The target is an Hpt domain-containing protein from Bacteria: MTGDGLSSPVDLSYLQEYTDGDTEMIASLLDVFRETVSESLEVLKSAIQDPSMASWKSAAHKLKGAAGYVGATHMKALCDTAQNMDEGTLEEKQARFNEILYSYERVTLFLKERKL
The starting binder is an antibody Fv, VH then VL, each chain numbered sequentially: VH: EVKLHQSGAELVNPGASVKISCKAPGYTNTNYVMEWVKQRPGHGLEWIGEIRLNNGKTNYNEKFKDKATFTADTSSNTAYMQLSSLTSDDSAVYYCAKRKLRYWGQGTTVTVSS VL: DIELTQSPSSMYASLGERVTITCKASQDVIILINWFQQKPGKSPKTLIYHNSNLADGVPSRFSGSGSGQDYSLIISSLEFEDMGIYYCLQLSISKNTFGGGTKLELK

Modelled complex:
Amino acid sequence: MTGDGLSSPVDLSYLQEYTDGDTEMIASLLDVFRETVSESLEVLKSAIQDPSMASWKSAAHKLKGAAGYVGATHMKALCDTAQNMDEGTLEEKQARFNEILYSYERVTLFLKERKL
Amino acid sequence: EVKLHQSGAELVNPGASVKISCKAPGYTNTNYVMEWVKQRPGHGLEWIGEIRLNNGKTNYNEKFKDKATFTADTSSNTAYMQLSSLTSDDSAVYYCAKRKLRYWGQGTTVTVSS
Amino acid sequence: DIELTQSPSSMYASLGERVTITCKASQDVIILINWFQQKPGKSPKTLIYHNSNLADGVPSRFSGSGSGQDYSLIISSLEFEDMGIYYCLQLSISKNTFGGGTKLELK
Repeated sequence: MTGDGLSSPVDLSYLQEYTDGDTEMIASLLDVFRETVSESLEVLKSAIQDPSMASWKSAAHKLKGAAGYVGATHMKALCDTAQNMDEGTLEEKQARFNEILYSYERVTLFLKERKL
Repeated sequence: EVKLHQSGAELVNPGASVKISCKAPGYTNTNYVMEWVKQRPGHGLEWIGEIRLNNGKTNYNEKFKDKATFTADTSSNTAYMQLSSLTSDDSAVYYCAKRKLRYWGQGTTVTVSS
Repeated sequence: DIELTQSPSSMYASLGERVTITCKASQDVIILINWFQQKPGKSPKTLIYHNSNLADGVPSRFSGSGSGQDYSLIISSLEFEDMGIYYCLQLSISKNTFGGGTKLELK
């Protein structure tokens, strides 16, 4: 994993091609993305304390899918790492959650700067 | 809004092919996606797939990948769907649609003689 | 692979009744849901697009709601002209999928 935090957190070309450049549709998809991620992050955070990995892996899977749909490839990779944990200490899960949260904050800032 | 106009009804023999056209007269832009939808009598709607007119890029529902072939003629702003190896299951109304299925053509009825 | 299960397949309702039609997506992914009305011999007409936006010219008694996997079309007070078949459509990057339809008939 590179330490380059300057790469674009989102590649909007996926959305632009899919929506045929429809700005209303792009905005609608991004609203759904933010709702999905917010809900899934709450589930992932709660799952840190759960000795079962079921909720953790399920939430990470949803986050990975959501990140992929909007072209947030770095966030997607972090979610993939979290999804593939077969076990983890509270400290390990907390670290994975924190890096996913921070990657999402970069995504939201990127979108806000573009008035999306 | 400019209306989508589809070619007329077709009565065809089993095993034959048919080609349906969908035209968007008056549009100045060919950089858009045309969707295709099937509706059998008394049945629901099925998405067949789509084609981007200006570059011919296609996306097919796997169910229809061996049945339907999309082409386009950008000079006439016309999309085509060819249905091959027709059977009675292919008798249906076929729609074209634009803007991710928000604007629909009038439909083309295909009847495969039994 | 996303399937869209629409319920009920048919129903009877009285004038003035609140009607709810539901669609359930098989996976919890980013999707947009459109709702259509179809009259016999006619092309589908868009009622609701992108989950909850009312299409131009559609009466305000129609509304859409939902998130995740569960979506609903609501007719707050049924009118005679609302009889017909209703479809939900899921838009996703890889595939567009219709629900099976709901035939709405006057009781």
Structures and binding changes alike are computed, not measured: a model predicts each interface and scores it.

Problem: Take the starting binder as the template. Two neighbours in the third CDR loop of VL change together: Ser92 becomes a large aromatic and Ile93 a flexible, sulfur-containing side chain. Pick the right word for the predicted binding of the VL S92F + VL I93M mutant: stronger or weaker?

Solution: Weaker, by a large predicted margin, so the template stands. In the template, the backbone of VL Ser92 hydrogen-bonds to the target's Tyr18, and VL Ile93 packs against the target's Tyr18 and Tyr69. For the mutant, the model finds no placement it trusts, so there are no new contacts to read. Perhaps the bulk of Phe92 crowds the loop, but the pair cannot say which replacement does the harm.

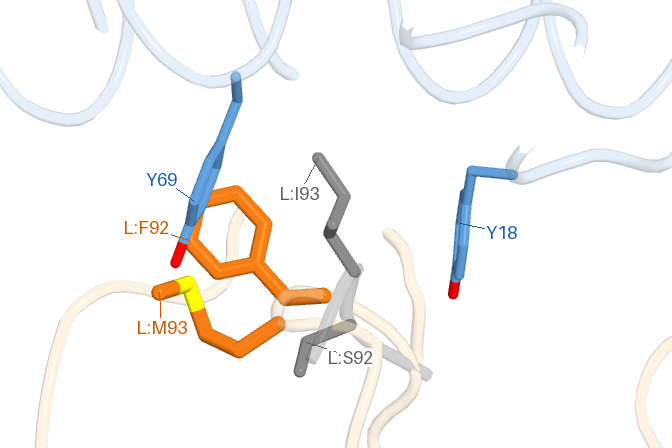
VL S92F and VL I93M near the target's Tyr18 and Tyr69, with the old side chains in gray, the new ones in orange and the target's residues in blue, the mutant laid onto the earlier pose. Dashes in these pictures mark polar contacts in a single prediction; some don't hold up in repeat predictions, and the text doesn't count them.

Problem: Two positions in the first CDR loop of VL, Asp28 and Leu32, both become Trp. How does the VL D28W + VL L32W mutant stack up against the template on predicted binding?

Solution: Far behind it, the model predicts, and the template is kept. VL Asp28 starts out in a salt bridge with the target's Lys62, while VL Leu32 packs on the target's Met25, Ser28 and Leu29. The mutant's position on the target cannot be predicted with confidence. One replacement removes a negative charge that faces a positive one, and the other adds a lot of bulk; either could plausibly hurt, and the trial does not separate them.

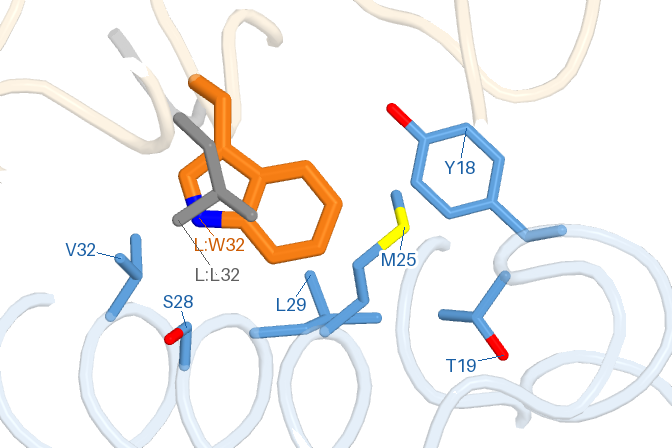
VL L32W beside the target's Tyr18, Thr19, Met25, Ser28, Leu29 and Val32.

Problem: VL Ile93, in the third CDR loop, becomes Pro, with nothing else altered. State how the VL I93P substitution alters the predicted interaction between the binder and the target.

Solution: The interaction is enhanced, by a plain margin in the prediction, and Pro93 joins the template. Ile93 packs on the target's Tyr18 and Tyr69; Pro93 packs on the target's Tyr14 and Tyr18 instead. A likely reason is that rigid, nonpolar Pro sits well against aromatic rings. Because this replacement is made alone, the predicted gain belongs to it.

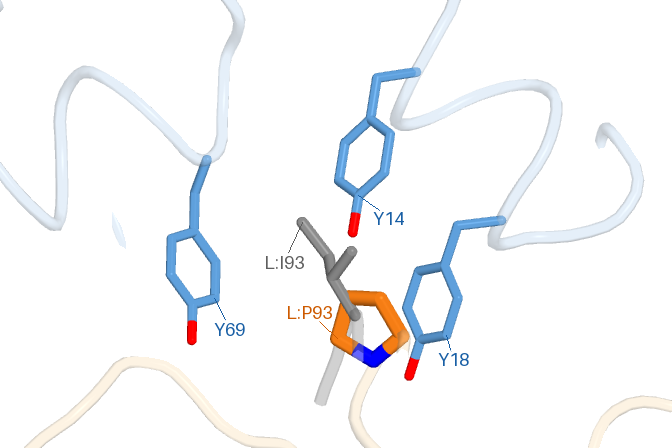
VL I93P beside the target's Tyr14, Tyr18 and Tyr69.

Problem: Next door to the new Pro, VL Ser92 becomes Met, a longer and less polar side chain. Pick the right word for the VL S92M mutant's predicted binding: stronger or weaker?

Solution: Weaker, and again the predicted drop is large; the template does not change. Ser92 offers the target's Tyr18 a hydrogen bond from its backbone, which any residue could in principle do. Yet with Met92 the model no longer settles on a reliable pose. The inference is that this spot has little room for a long side chain, which would also fit the poor showing of Phe92 earlier.

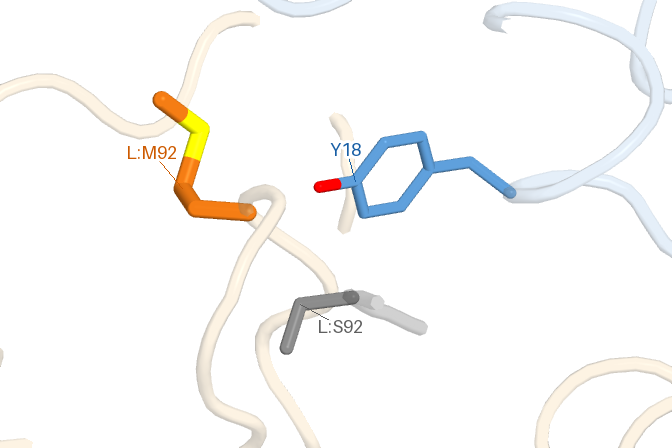
VL S92M beside the target's Tyr18.

Problem: VL Val29, in the first CDR loop, is trimmed to Ala, and VL Tyr49, a framework residue, becomes positively charged Arg. How does the VL V29A + VL Y49R mutant stack up against the template on predicted binding?

Solution: Roughly level in the prediction, so the template is retained. Residue 29 only grazes the target's Tyr69, before and after. Tyr49 hydrogen-bonds to and packs on the target's Glu24; Arg49 forms a salt bridge with that same Glu24. Elsewhere, VH Lys100 trades packing on the target's Tyr18 for packing on its Thr19, and VL His50 gains packing on Glu24. Swapping one polar link to an acidic residue for a charged one may simply balance out.

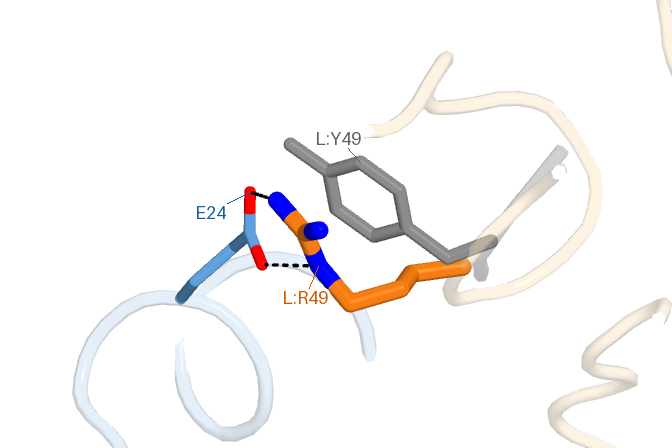
VL Y49R beside the target's Glu24.

Problem: VL Asp28 becomes Glu, which keeps the charge but lengthens the side chain, and VL Leu91, in the third CDR loop, becomes Pro. State how the VL D28E + VL L91P substitution alters the predicted interaction between the binder and the target.

Solution: The interaction is strongly diminished in the prediction, and the template remains. Glu28 preserves the salt bridge to the target's Lys62. Leu91 touches the target's Tyr18 and Met25 only lightly, whereas Pro91 makes a backbone hydrogen bond to the target's Tyr69. VL Ile31 gains packing on Tyr69, and VL Leu32 loses packing on the target's Leu29. That one loss hardly accounts for so large a drop, so the contacts leave it mostly unexplained.

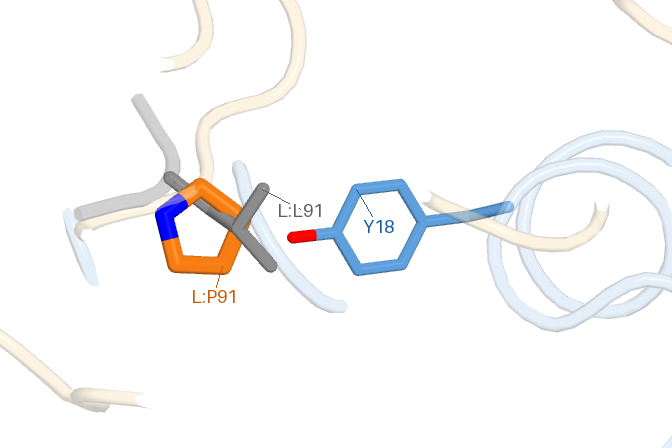
VL L91P beside the target's Tyr18, with the old binder laid onto the new pose.

Problem: VL Ile31, in the first CDR loop, becomes the larger, aromatic Phe. Pick the right word for the VL I31F mutant's predicted binding: stronger or weaker?

Solution: Weaker, by a plain predicted margin, so Ile31 stays in the template. Ile31 makes only slight contact with the target's Val32, while Phe31 packs on the target's Tyr18, Leu29 and Tyr69. More packing comes with a poorer prediction, and the contacts do not show why. The example is a useful warning against judging a mutant by its contact list alone.

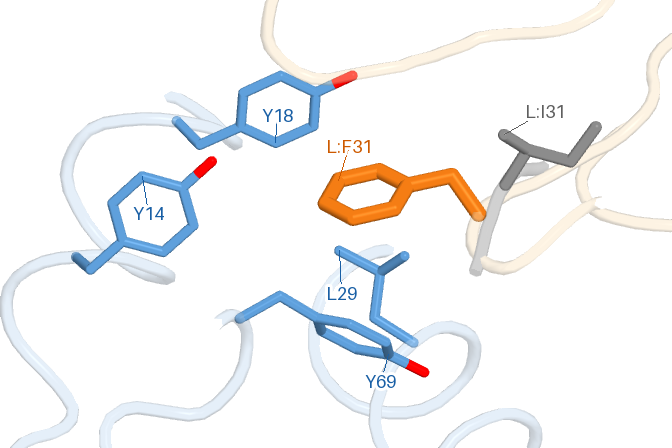
VL I31F beside the target's Tyr14, Tyr18, Leu29 and Tyr69.

Problem: VL Ile30, in the first CDR loop, becomes small, polar Ser, and VL Pro93 becomes Leu. How does the VL I30S + VL P93L mutant stack up against the template on predicted binding?

Solution: Far behind it, by the model's reckoning, and the template holds. Ile30 packs on the target's Val32, Phe33, Ala66 and Tyr69, with a backbone hydrogen bond to Tyr69 as well; Pro93 packs on the target's Tyr14 and Tyr18. The mutant's pose is too uncertain to interpret. Putting a polar side chain among mostly nonpolar neighbours is a probable cost, but the loss of Pro93 may share the blame.

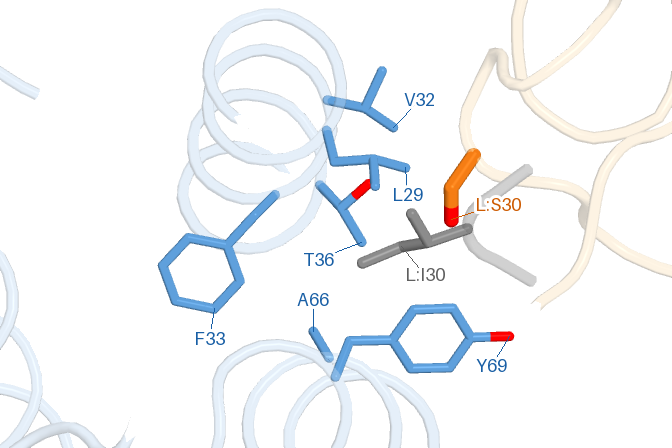
VL I30S near the target's Leu29, Val32, Phe33, Thr36, Ala66 and Tyr69, with the mutant laid onto the earlier pose.

Problem: Attention moves to the first CDR loop of VH, where Asn31 becomes Thr and Tyr32 becomes positively charged Lys. State how the VH N31T + VH Y32K substitution alters the predicted interaction between the binder and the target.

Solution: The interaction is enhanced, plainly so in the prediction, and both replacements enter the template. Asn31 and Tyr32 each make only marginal contact with the target's Asp20. Afterwards Thr31 packs on Asp20 and the backbone of Lys32 hydrogen-bonds to it. A positive side chain near an acidic residue is probably welcome too, though the two replacements are not tested apart.

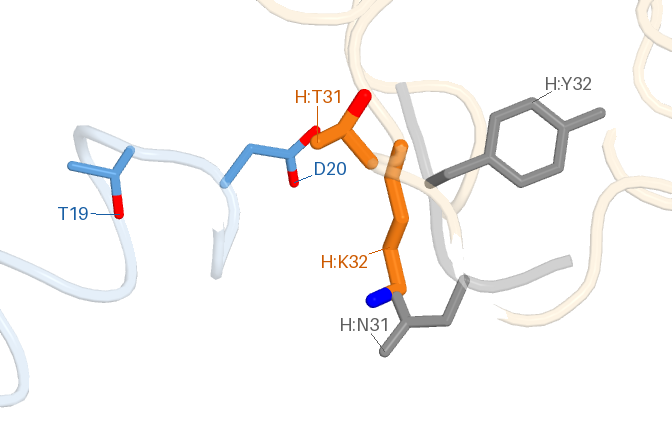
VH N31T and VH Y32K beside the target's Thr19 and Asp20.

Problem: In the first CDR loop of VL, Asp28 becomes uncharged Leu and Ile30 is cut back to Ala. Pick the right word for the VL D28L + VL I30A mutant's predicted binding: stronger or weaker?

Solution: Weaker, with a large predicted loss; the template is unchanged. Leu28 still packs on the target's Lys62, as Asp28 does, but cannot offer it a negative charge. Ile30 packs on the target's Val32, Phe33 and Tyr69, and Ala30 keeps only Tyr69. VL Val29 picks up packing on Tyr69, evidently too little to compensate. The smaller side chain at 30 probably leaves nonpolar surface uncovered, though the shares of the two replacements remain unknown.

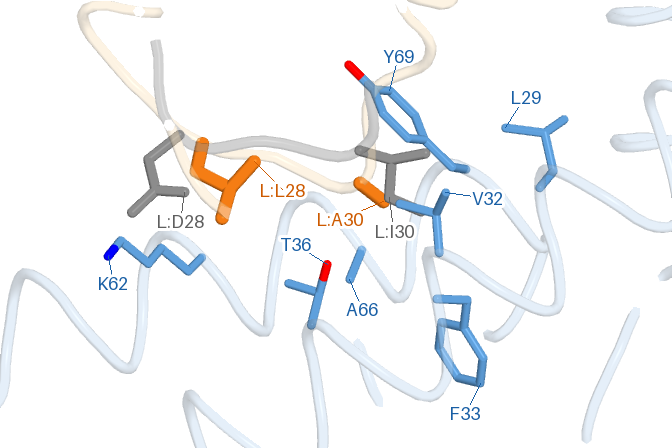
VL D28L and VL I30A beside the target's Leu29, Val32, Phe33, Thr36, Lys62, Ala66 and Tyr69.

Problem: One replacement in each chain: VH Val33 becomes the slightly larger Leu, and VL Ile33 becomes the slightly smaller Val. Both lie in first CDR loops. How does the VH V33L + VL I33V mutant stack up against the template on predicted binding?

Solution: Ahead of it, by a plain predicted margin, and both replacements are carried forward. VH residue 33 packs on the target's Asp20 and hydrogen-bonds to it through its backbone, with Val and Leu alike. VL residue 33 has no lasting contact with the target in either form. The contacts therefore do not explain the gain, nor which replacement brings it.

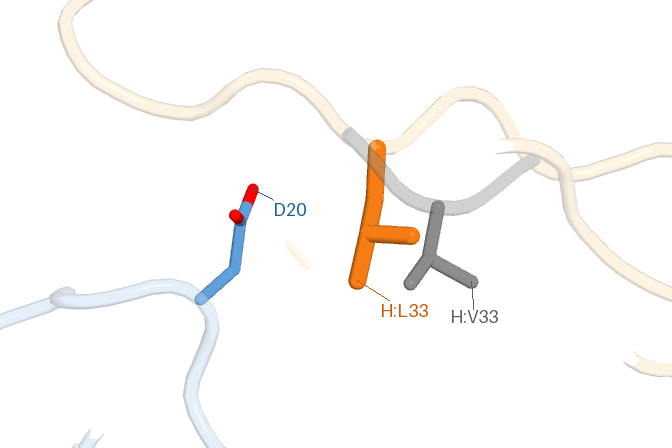
VH V33L beside the target's Asp20.

Problem: VH Leu33 becomes aromatic Phe, and VH Lys100, in the third CDR loop, becomes small, uncharged Ser. State how the VH L33F + VH K100S substitution alters the predicted interaction between the binder and the target.

Solution: The interaction is greatly diminished in the prediction, and the template stays. The binder shifts on the target. Phe33 gives up Asp20 for packing on the target's Tyr14, Glu17 and Tyr18. Lys100, whose side chain hydrogen-bonds to the backbone of Tyr18 and packs on Met25, gives way to a Ser that packs on Tyr18. VH Lys98 gains a salt bridge with Asp20, but VH Arg52 loses its own there, VH Lys57 loses Glu17 and VH Arg99 loses Glu24. Fewer charge pairs is the likeliest reason.

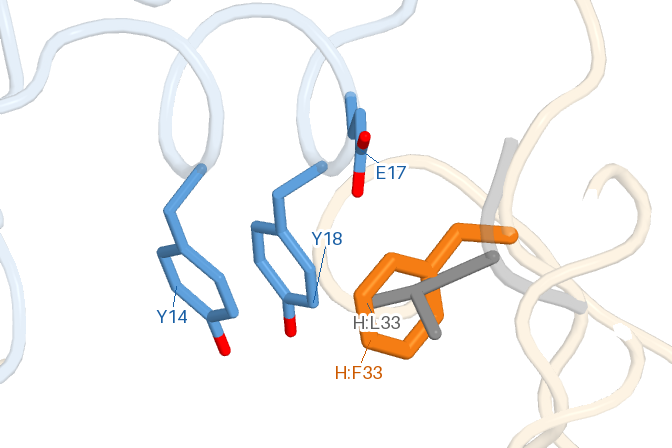
VH L33F beside the target's Tyr14, Glu17 and Tyr18, with the old binder laid onto the new pose.

Problem: VH Arg99, in the third CDR loop, becomes Tyr, aromatic and uncharged. Pick the right word for the VH R99Y mutant's predicted binding: stronger or weaker?

Solution: Weaker, by a plain predicted margin, so Arg99 is kept. Arg99 forms salt bridges with the target's Asp22 and Glu24 and packs on Asp22. Tyr99 holds no steady contact, and VH Lys100 also loses its hydrogen bond to the backbone of Tyr18. The inference is direct: an acidic patch loses its positive partner.

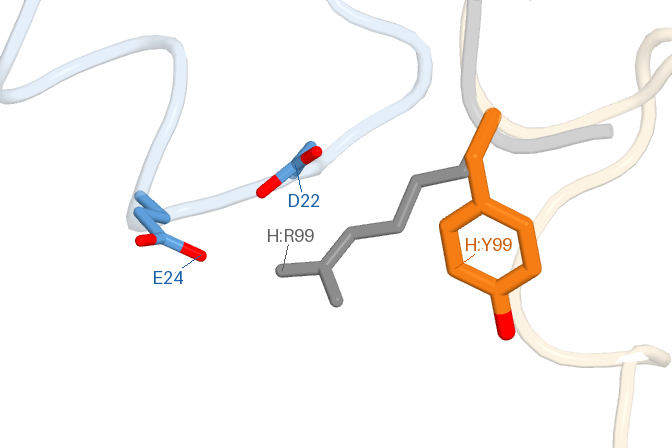
VH R99Y beside the target's Asp22 and Glu24.

Problem: VH Lys100 becomes Arg, keeping its charge, while VL Ile30 becomes Arg, gaining one. How does the VH K100R + VL I30R mutant stack up against the template on predicted binding?

Solution: Far behind it in the prediction, and the template survives. Arg100 merely brushes the target's Tyr18 and Met25, without the hydrogen bond that Lys100 makes. Arg30 packs only on Tyr69, losing Val32, Phe33 and Ala66. VH Arg99 also stops packing on Asp22. A charge placed in a mostly nonpolar patch is a reasonable suspect, but position 100 changes too.

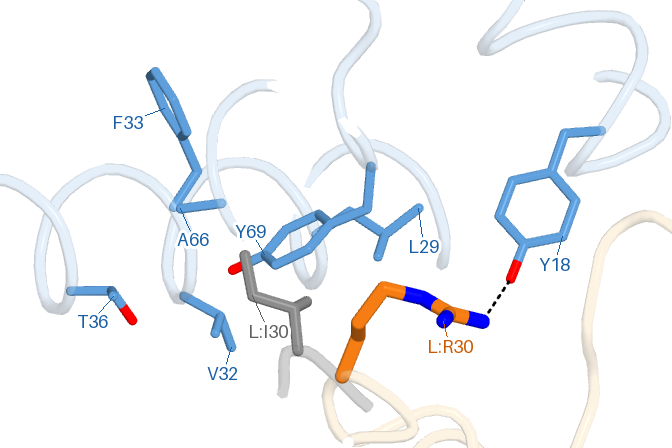
VL I30R beside the target's Tyr18, Leu29, Val32, Phe33, Thr36, Ala66 and Tyr69.

Problem: Two VL positions, Ile30 and Pro93, both become Phe. State how the VL I30F + VL P93F substitution alters the predicted interaction between the binder and the target.

Solution: The interaction is diminished, and heavily, according to the model; the template is untouched. Phe30 leaves Val32, Phe33, Ala66 and Tyr69 to pack on the target's Gly65. Phe93 keeps Tyr18 and Tyr69 and adds Tyr14. VL Ile31 and Leu32 gain packing on Val32 and Tyr69 respectively, but VL Asp28 loses its salt bridge with Lys62, VH Lys100 its hydrogen bond to Tyr18 and VH Arg99 its packing on Asp22. Phe30 is probably too large for the site Ile30 fills, though Phe93 may contribute.

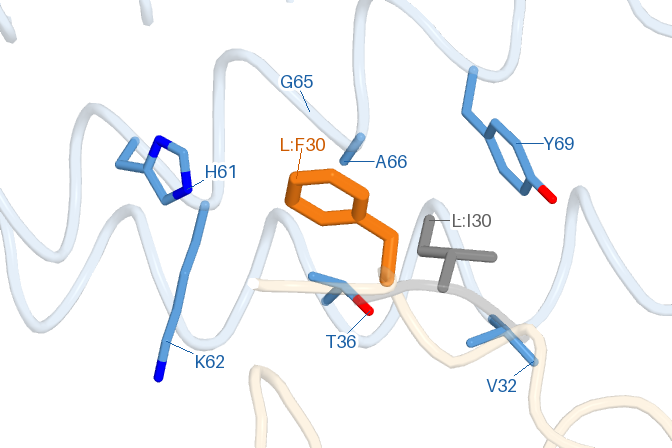
VL I30F beside the target's Val32, Thr36, His61, Lys62, Gly65, Ala66 and Tyr69.

Problem: VH Lys57, in the second CDR loop, becomes Pro, and VL Tyr49 becomes Gly, which has no side chain to speak of. Pick the right word for the VH K57P + VL Y49G mutant's predicted binding: stronger or weaker?

Solution: Weaker, with a large predicted fall, and the template persists. Lys57's salt bridge with the target's Glu17 disappears, as do Tyr49's hydrogen bond to and packing on Glu24. Neither new residue keeps a steady contact. VH Arg99 loses packing on Asp22, VH Lys100 its hydrogen bond to Tyr18, and VL His50 its hydrogen bond to Ser28. Two links to acidic residues vanish together, which probably explains much of the fall.

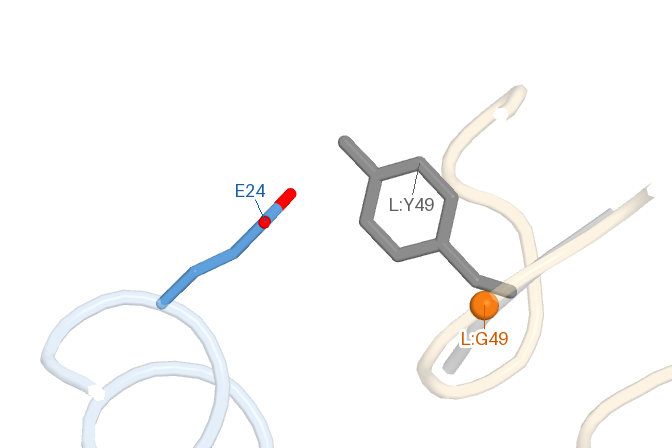
VL Y49G beside the target's Glu24.

Problem: VH Thr31 becomes Ile, and VL Tyr49 becomes Leu; both new side chains are nonpolar. How does the VH T31I + VL Y49L mutant stack up against the template on predicted binding?

Solution: Behind it, by a plain predicted margin, so neither replacement is adopted. Thr31 packs on the target's Asp20, which Ile31 scarcely meets. Leu49 has no steady contact in place of Tyr49's hydrogen bond and packing at Glu24. VH Arg99 loses its salt bridge with Glu24, and VL His50 its hydrogen bond to Ser28. Nonpolar side chains probably suit these acidic neighbours poorly, but the pair hides each one's share.

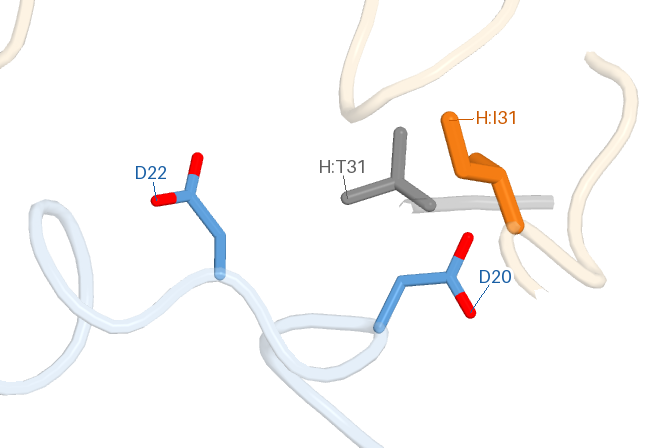
VH T31I beside the target's Asp20 and Asp22.

The overall best is therefore the template carrying VL I93P, VH N31T + Y32K, and VH V33L + VL I33V, with predicted binding far stronger than the starting binder's: VH: EVKLHQSGAELVNPGASVKISCKAPGYTNTTKLMEWVKQRPGHGLEWIGEIRLNNGKTNYNEKFKDKATFTADTSSNTAYMQLSSLTSDDSAVYYCAKRKLRYWGQGTTVTVSS VL: DIELTQSPSSMYASLGERVTITCKASQDVIILVNWFQQKPGKSPKTLIYHNSNLADGVPSRFSGSGSGQDYSLIISSLEFEDMGIYYCLQLSPSKNTFGGGTKLELK

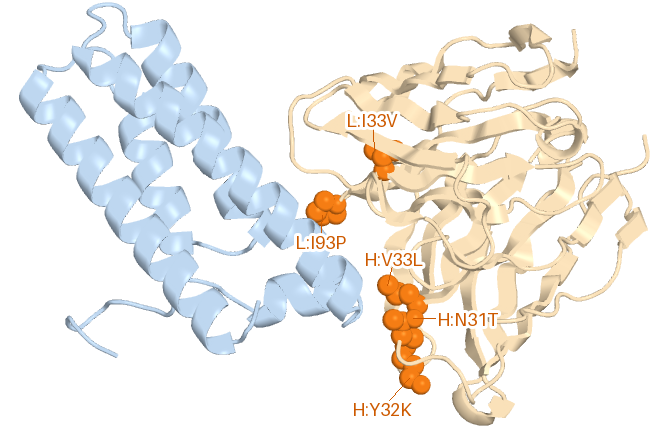
The whole final complex, with the target in pale blue, the binder in pale orange and the side chains that differ from the start as orange spheres.

What does this target want from a binder? The predictions favor positive VH side chains facing its acidic residues: Arg52 and Lys57 toward Glu17 and Asp20, and Arg99 and Arg102 toward Asp22 and Glu24. Only Arg99 is tested alone, and losing it costs binding in the model; Arg52 and Arg102 are never varied. Lys100 is best left alone, since both Ser and Arg appear there only in much weaker pairs. In the first VH loop, Thr31, Lys32 and Leu33 suit Asp20, though each arrived with a partner.

On the VL side, the predictions favor a medium-sized nonpolar residue at 30, where Ser, Ala, Arg and Phe all feature in much weaker pairs. Ile31 is preferred to Phe. Position 92 wants small Ser, and position 93 wants Pro. Keep an acidic residue at 28 for Lys62, and at 49 a side chain that can engage Glu24: Tyr, or possibly Arg. Avoid bulk at 92, polar or charged groups at 30, and nonpolar or missing side chains where the target is acidic.